# Substitutions in a minibinder designed against an HPt domain

The target was a protein from Pseudomonadota containing a histidine phosphotransfer (HPt) domain, a fold known from bacterial phosphorelay signalling. The site lay on a largely helical face, where methionines and other nonpolar residues were interspersed with charged side chains.

Target sequence: MIKPFILDKSVILERLGGDEEIYSMMLDMFLQDVDNNCAALQAAAASGDQALLQREAHTVKGLLATFSDDAGAAVAFTLEQQARAGRQAEAASLVTAVVARIGEVAGVLRGQSGG

The starting design was a 74-residue minibinder that met this face mainly through its first two helices.

Starting sequence: QSEEDFEDFFEDKEEAPLDVLSYRFERLKRAGIKDTKIFQLLKRLLRKIINNENISPHVRELAKRLLKEVDEYQ

Computed backbone of the complex, before any changes:
Amino acid sequence: MIKPFILDKSVILERLGGDEEIYSMMLDMFLQDVDNNCAALQAAAASGDQALLQREAHTVKGLLATFSDDAGAAVAFTLEQQARAGRQAEAASLVTAVVARIGEVAGVLRGQSGG
Amino acid sequence: QSEEDFEDFFEDKEEAPLDVLSYRFERLKRAGIKDTKIFQLLKRLLRKIINNENISPHVRELAKRLLKEVDEYQ
Repeated sequence: MIKPFILDKSVILERLGGDEEIYSMMLDMFLQDVDNNCAALQAAAASGDQALLQREAHTVKGLLATFSDDAGAAVAFTLEQQARAGRQAEAASLVTAVVARIGEVAGVLRGQSGG
Repeated sequence: QSEEDFEDFFEDKEEAPLDVLSYRFERLKRAGIKDTKIFQLLKRLLRKIINNENISPHVRELAKRLLKEVDEYQ
């Protein structure tokens, strides 16, 4: 059971030196890429291409960590390591978890982007 | 499975903005895009990382390398 994602904009802004324009760019990039990142993870897992899955998991790990989603980033990190090790069955179940987490984060960002 | 794996992950957390920016830069390169506002923002963030004393020397060095790549691409 993984903890719910909670957005803490202040922590993220501090890392960016208070730069609201960069924050907005990163948020827009995340939201624009949600469908592509989820589709890429699912396609890579279905194809059996270990290197591709590892690369896509690495990208998602960075995206989740950028918004301080440590729990989600840890799941993506585990997926990255299982893909690196060639453990396709373990990796496939983690893809489902990571896709669900991306959706949860996106929902929070859309719902709290005005606040 | 070791705690070292979790410690390596936490070092990656300091790299998280770099991973996102590197991913975006690679996509822009593949699209052949050279002069966008996004490159201005990307370089601004990289310079903030390079000059931030609270960021590890390793991450700051990675940011310097990425900034050089972005400058050379343009």

All structures, and all judgements of whether a substitution helped, harmed or left binding unchanged, came from computation rather than measurement. Each round modified the best design so far and was compared with it.

## 1. Asp19 to Gln and Arg30 to Gln

The first round changed two residues in the binder's first helix: Asp19, which grazed the target's His58, and Arg30, which made no lasting contact. Both became Gln. Predicted affinity was essentially unchanged, and the starting design was retained. Gln19 packed against His58 and hydrogen-bonded to it, while Gln30 stayed free. The new bond may have gained little over hydrogen bonding to water.

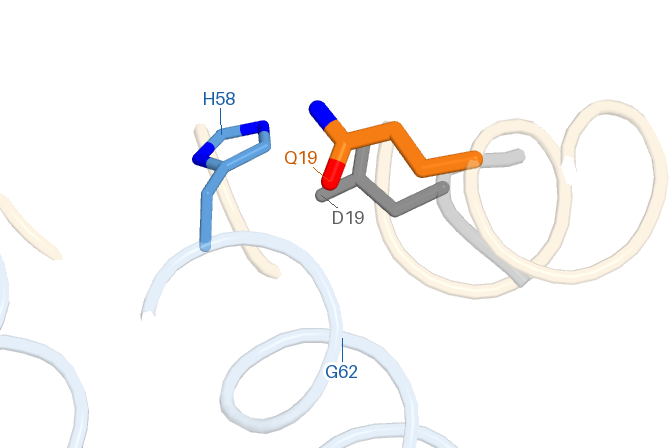
Asp19 to Gln beside target His58 and Gly62, with the old side chain in gray, the new one in orange and target residues in blue. The close-ups each come from a single predicted structure, whose polar contacts are dashed; the text counts only contacts that most of the models share.

## 2. Leu45 to Gln

Leu45, in the binder's second helix, rested against the target's Leu16 and Ile22 and was changed to Gln. Predicted affinity fell sharply, and the substitution was discarded. The variant could not be placed on the target with confidence. A polar amide was probably costly to bury among hydrophobic side chains that offered it no hydrogen-bonding partner.

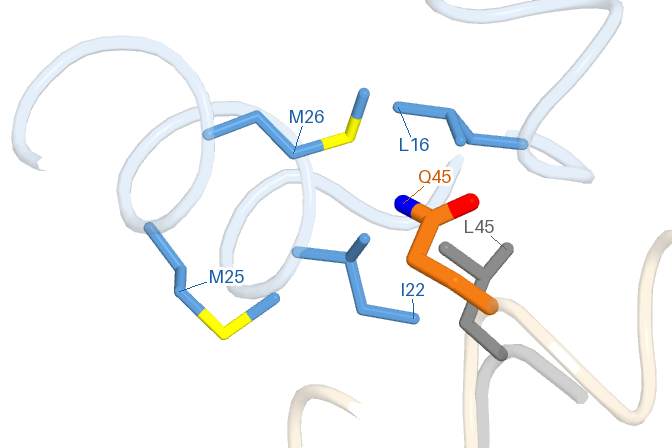
Leu45 to Gln, overlaid on the earlier design's pose, with target Leu16, Ile22, Met25 and Met26.

## 3. Leu45 to Ile

The same leucine, packed against target Leu16 and Ile22, was next changed to Ile. The modelled interface improved, and this variant became the best design so far.

The binder shifted, seating Ile45 on target Met25 and Met26. Binder Leu21 also reached Met26, Lys13 met target Arg15, and Arg27 hydrogen-bonded to target Asn37. In exchange, binder Leu41 left target Glu21, and Arg44 lost its salt bridge to target Asp19. Isoleucine is as nonpolar as leucine but branches nearer the backbone, a shape that apparently favored a closer fit against the methionines.

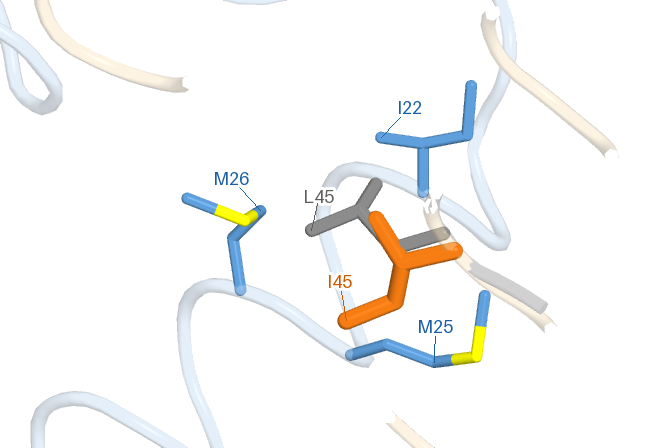
Leu45 to Ile, with the old binder overlaid on the new pose, beside target Ile22, Met25 and Met26.

## 4. Tyr23 to Ala

Tyr23, in the binder's first helix, lay against the target's Glu56 and Thr59 and hydrogen-bonded to Glu56. Its replacement by Ala was predicted to strengthen binding and was carried forward.

Ala23 touched only Thr59, but binder Asp19 now packed on and hydrogen-bonded to target His58, and Arg24 formed a hydrogen bond to target Gln32. Binder Lys13 and Lys48 lost their packing against target Arg15 and Met25, respectively. Removing the bulky ring may have let the helix settle more comfortably, outweighing the lost tyrosine hydrogen bond.

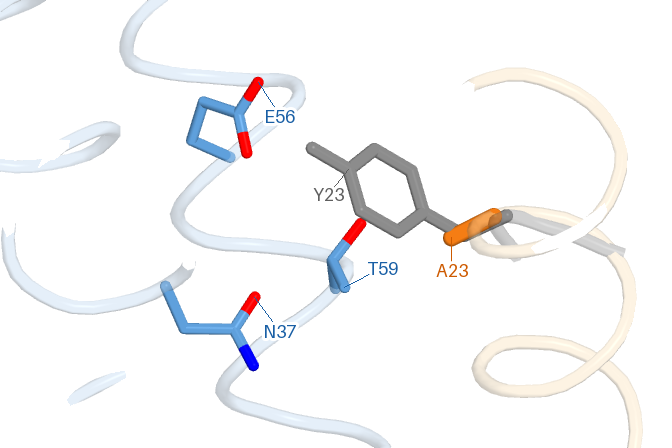
Tyr23 to Ala with target Asn37, Glu56 and Thr59.

## 5. Arg44 to Lys

Arg44, in the binder's second helix, formed a salt bridge with target Glu21 and leaned on Met25. With Lys in its place, predicted affinity held steady, and the arginine was kept. Lys44 preserved the Met25 packing without the salt bridge, suggesting that this ion pair contributed little.

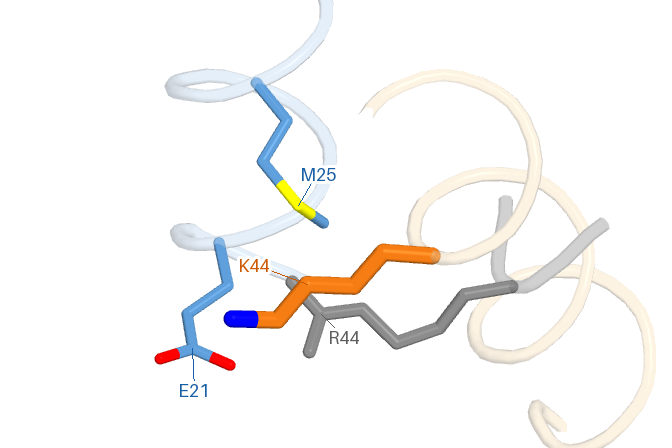
Arg44 to Lys with target Glu21 and Met25.

## 6. Leu21 to Lys

The binder's Leu21, which packed from the first helix against target Met26 and Met29, was changed to Lys. The variant was expected to be a much weaker binder and was rejected. No reliable binding pose emerged. As with the amide at position 45, the likely cause was a polar group, here fully charged, forced against a hydrophobic surface.

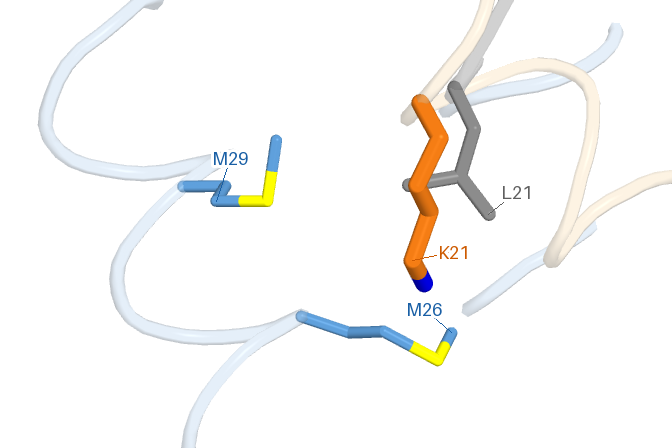
Leu21 to Lys with target Met26 and Met29.

## 7. Ala16 to Gln and Arg30 to Gln

Binder Ala16 sat against the target's Gly62 and Ala65, while Arg30 now brushed target Glu56. Both were changed to Gln. Predicted affinity decreased, so neither was adopted.

Gln16 touched Ala65 but not Gly62, and Gln30 had no stable partner. Binder Val20 also lost Gly62 and Asp19 lost target His58, although Arg24 gained packing on target Asp33. Glycine and alanine allow a helix to approach closely, and a longer residue at position 16 may have pushed it away. The two substitutions were not separated, however.

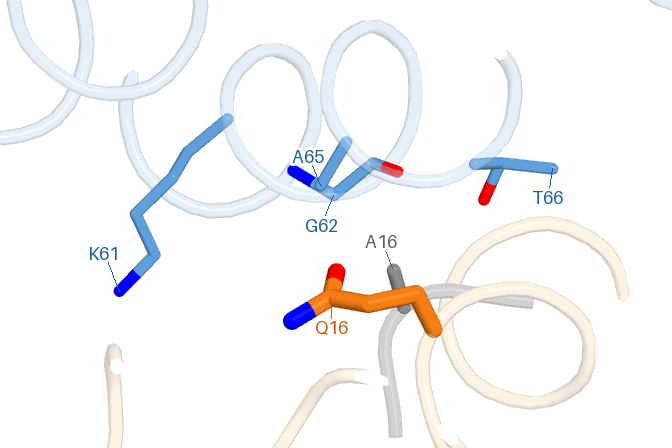
Ala16 to Gln with target Lys61, Gly62, Ala65 and Thr66.

## 8. Arg30 to Thr

Binder Arg30, with its marginal contact to target Glu56, was changed on its own to Thr. The modelled interface neither improved nor deteriorated, and Arg30 remained. Thr30 made no persistent contact. The position seemed peripheral, which pointed to Gln16 as the likelier cause of the preceding loss.

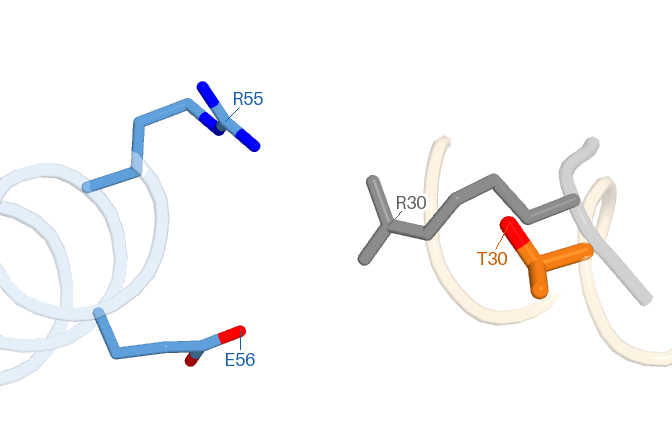
Arg30 to Thr with target Arg55 and Glu56.

## 9. Phe9 to Leu

Phe9, early in the binder's first helix, packed against the target's Phe77. Changing it to Leu left predicted affinity about the same, and the substitution was not kept. Leu9 also packed on Phe77, so a nonpolar side chain appeared sufficient here without an aromatic ring.

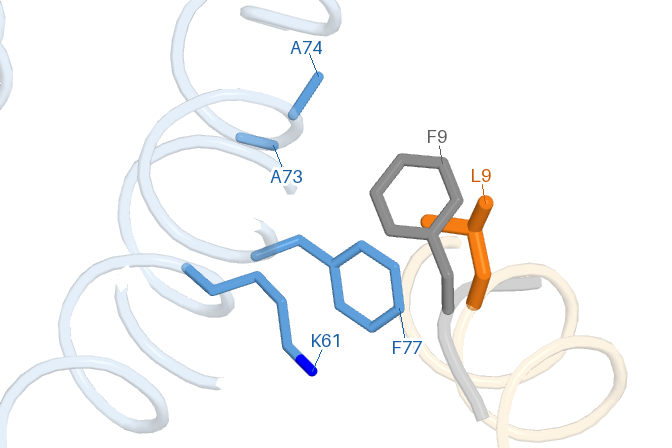
Phe9 to Leu with target Lys61, Ala73, Ala74 and Phe77.

## 10. Lys48 to Gly

Lys48, in the binder's second helix, formed salt bridges with target Asp19 and Glu21 and packed along Glu21 and Ile22. Its substitution by Gly was predicted to weaken binding, and the lysine stayed.

Gly48 only skimmed Ile22. New packing of binder Arg24, Leu41 and Ile45 on target Asp33, Met29 and Met26, respectively, did not compensate. Glycine removed both the charge and the packing surface, and it also tends to destabilize helices, so any of these could have contributed.

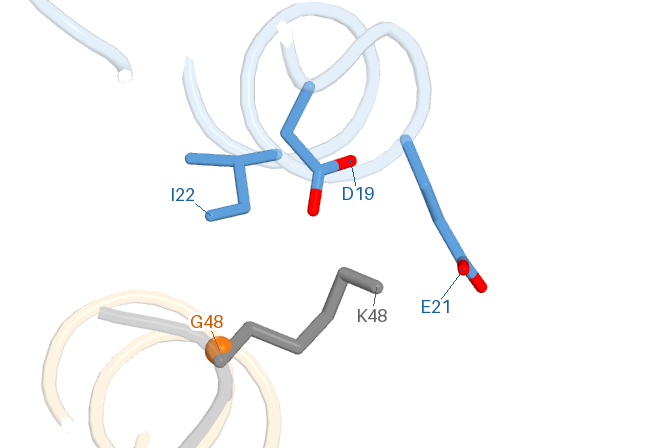
Lys48 to Gly with target Asp19, Glu21 and Ile22.

## 11. Pro17 to Arg

The binder's Pro17, in the first helix, lay against the target's Leu16 and was changed to Arg. The modelled interface deteriorated markedly, and the variant was set aside.

In a shifted pose, Arg17 packed on target Arg15, Ala65 and Thr66, bringing its positive charge close to that of Arg15. Binder Ala16 lost target Gly62, and both Val20 and Leu21 lost target Met26. New salt bridges, from binder Arg27 to target Asp33 and binder Lys37 to target Glu21, did not make up for this. Repulsion and added bulk probably displaced the helix from its hydrophobic seat.

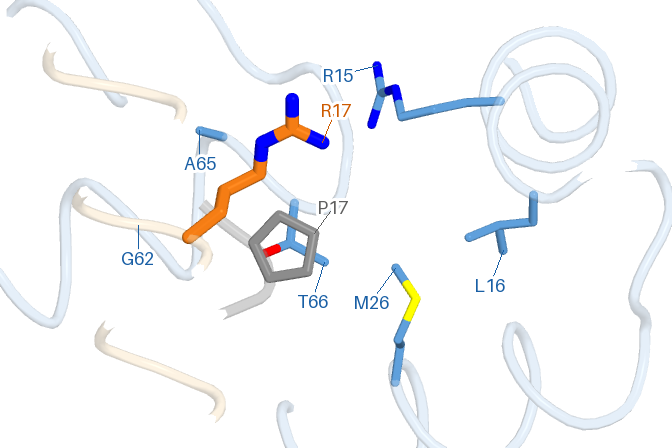
Pro17 to Arg with target Arg15, Leu16, Met26, Gly62, Ala65 and Thr66.

## 12. Asp12 to Gln

Asp12, in the binder's first helix, packed against target Lys61 and formed a salt bridge with it. Substitution by Gln had no appreciable effect on predicted affinity and was not adopted. Gln12 made no lasting contact, and binder Asp19 lost its hydrogen bond to target His58. Neither interaction appeared essential, perhaps because water competed for these polar groups.

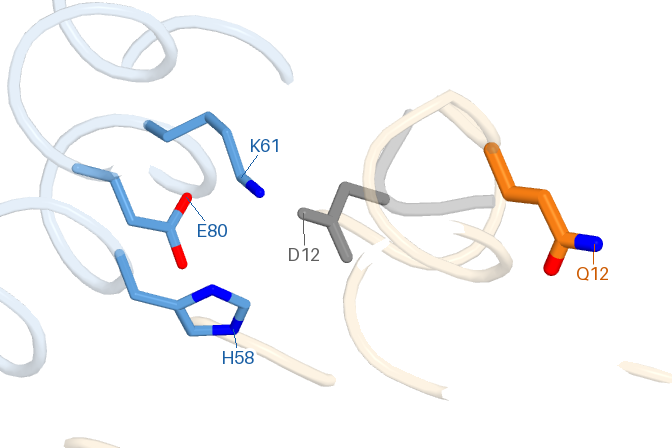
Asp12 to Gln with target His58, Lys61 and Glu80.

## 13. Asp12 to Val

The same aspartate, paired with target Lys61, was then changed to Val. This variant was expected to bind about as well as the best design so far, which was retained.

Val12 did not engage the target. Binder Asp19 lost target His58 and Arg24 lost its hydrogen bond to target Gln32, while Lys13 and Lys48 regained packing on target Arg15 and Met25. With both a polar and a nonpolar replacement tolerated, the Lys61 salt bridge looked dispensable.

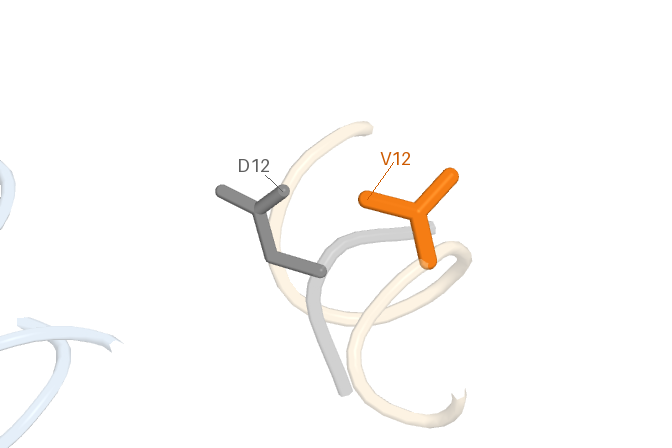
Asp12 to Val, with the old binder overlaid on the new pose and no target residue near enough to draw.

## 14. Leu41 to Pro and Lys48 to Leu

Two residues in the binder's second helix were changed together. Leu41, which packed on target Met25, became Pro. Lys48, which bridged to target Asp19 and Glu21 and packed on Glu21 and Ile22, became Leu. Predicted affinity rose, making this the best design so far.

Pro41 only grazed Met25, whereas Leu48 kept the packing on Glu21 and Ile22 without the salt bridges. Binder Ile45 gained contact with target Met26, while Asp19 lost target His58 and Arg24 lost its hydrogen bond to target Gln32. Taken with the glycine variant, this suggested that position 48 needed packing surface more than charge. Neither substitution was tested alone, so the gain belonged to the pair.

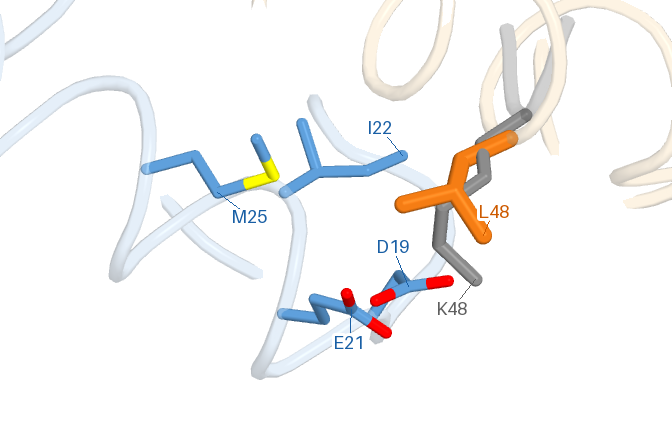
Lys48 to Leu with target Asp19, Glu21, Ile22 and Met25.

## 15. Ser2 to Pro and Glu4 to Leu

Ser2 and Glu4, at the start of the binder's first helix, had no stable contact with the target and were changed to Pro and Leu, respectively. Predicted affinity showed no real change, and the pair was dropped. The new side chains also stayed clear of the target, presumably explaining the lack of effect.

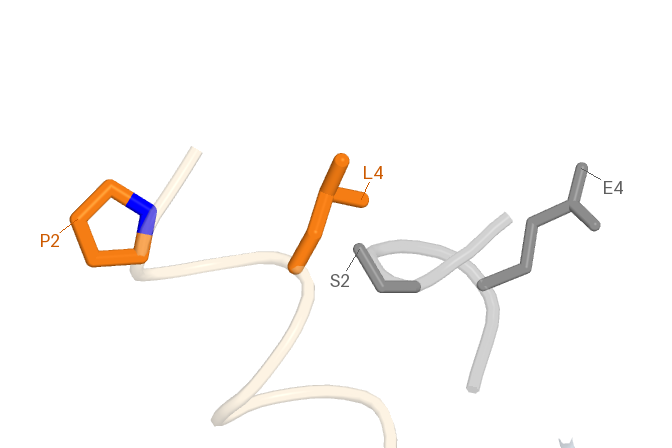
Ser2 to Pro and Glu4 to Leu, with the old binder overlaid on the new pose and no target residue near enough to draw.

## 16. Asp8 to Glu

Binder Asp8, a first-helix residue without a regular partner on the target, was lengthened to Glu. The modelled interface was comparable, and Asp8 was kept. The extra methylene group preserved the charge and brought no lasting contact.

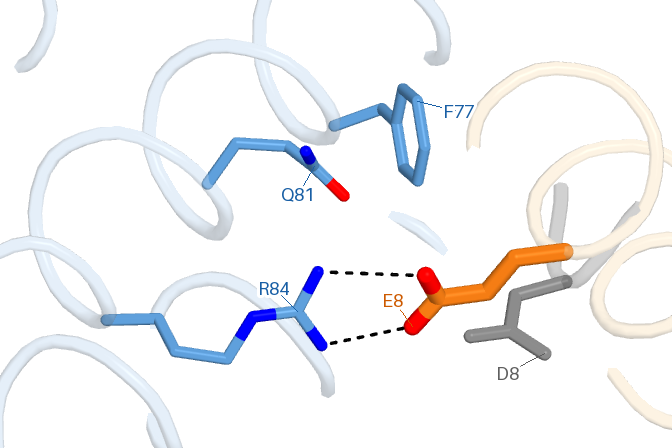
Asp8 to Glu with target Phe77, Gln81 and Arg84.

## 17. Gln1 to Ser and Lys43 to Arg

Gln1, at the binder's amino terminus, became Ser, and Lys43, in its second helix, became Arg. Neither original residue had engaged the target. Predicted affinity stayed level, and the substitutions were not carried forward. Both replacements likewise remained outside the interface.

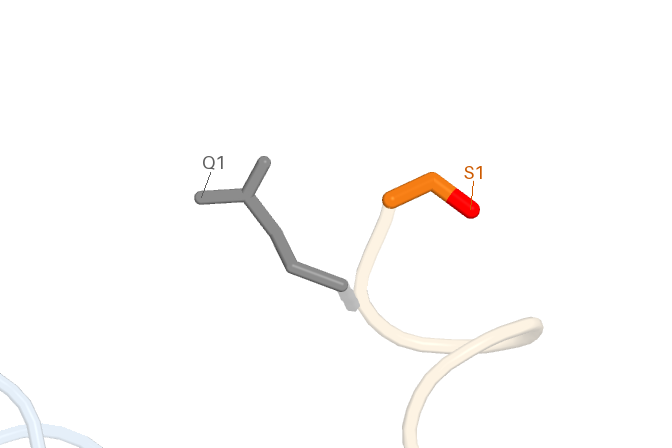
Gln1 to Ser, with the old binder overlaid on the new pose and no target residue near enough to draw.

## The resulting design

The best design overall came from round 14 and carried Tyr23 to Ala, Leu41 to Pro, Leu45 to Ile and Lys48 to Leu. Its interface was modelled with confidence, and its predicted affinity was far higher than that of the starting design.

Final sequence: QSEEDFEDFFEDKEEAPLDVLSARFERLKRAGIKDTKIFQPLKRILRLIINNENISPHVRELAKRLLKEVDEYQ

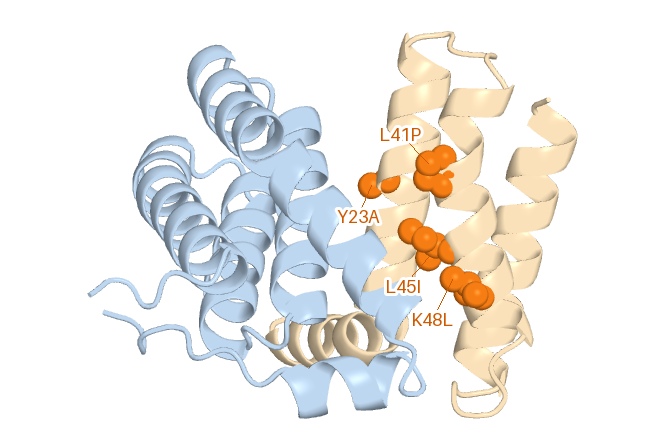
The final complex, with the target in pale blue, the binder in pale orange and side chains that differ from the start as orange spheres.

## What the predictions favored at this site

The predictions favored nonpolar coverage of the target's Leu16, Ile22, Met25, Met26 and Met29. Binder positions 21 and 45 appeared central, with Leu at 21 and Ile preferred over Leu at 45. Val20 and Pro17 extended this surface. Position 48 needed a side chain able to pack on target Glu21 and Ile22, and Leu served well when accompanied by Pro41. A small residue was favored at position 23, opposite target Thr59, and probably at 16, opposite target Gly62 and Ala65. Either Phe or Leu at position 9 could cover target Phe77.

Charged and polar contacts surrounded this core. The salt bridges from binder positions 12 and 44 could each be lost at little predicted cost. Those from binder Lys13, Arg24 and Arg27 to target Asp70, Asp33 and Glu56 were never tested directly, nor were the contacts of binder Asn52, Asn54 and Ile55 with the target's loop residue Gly17.

The predictions argued against polar or charged side chains at binder positions 21 and 45, a bulky positive residue at 17 beside target Arg15, and glycine at 48. New salt bridges did not compensate when hydrophobic packing was lost.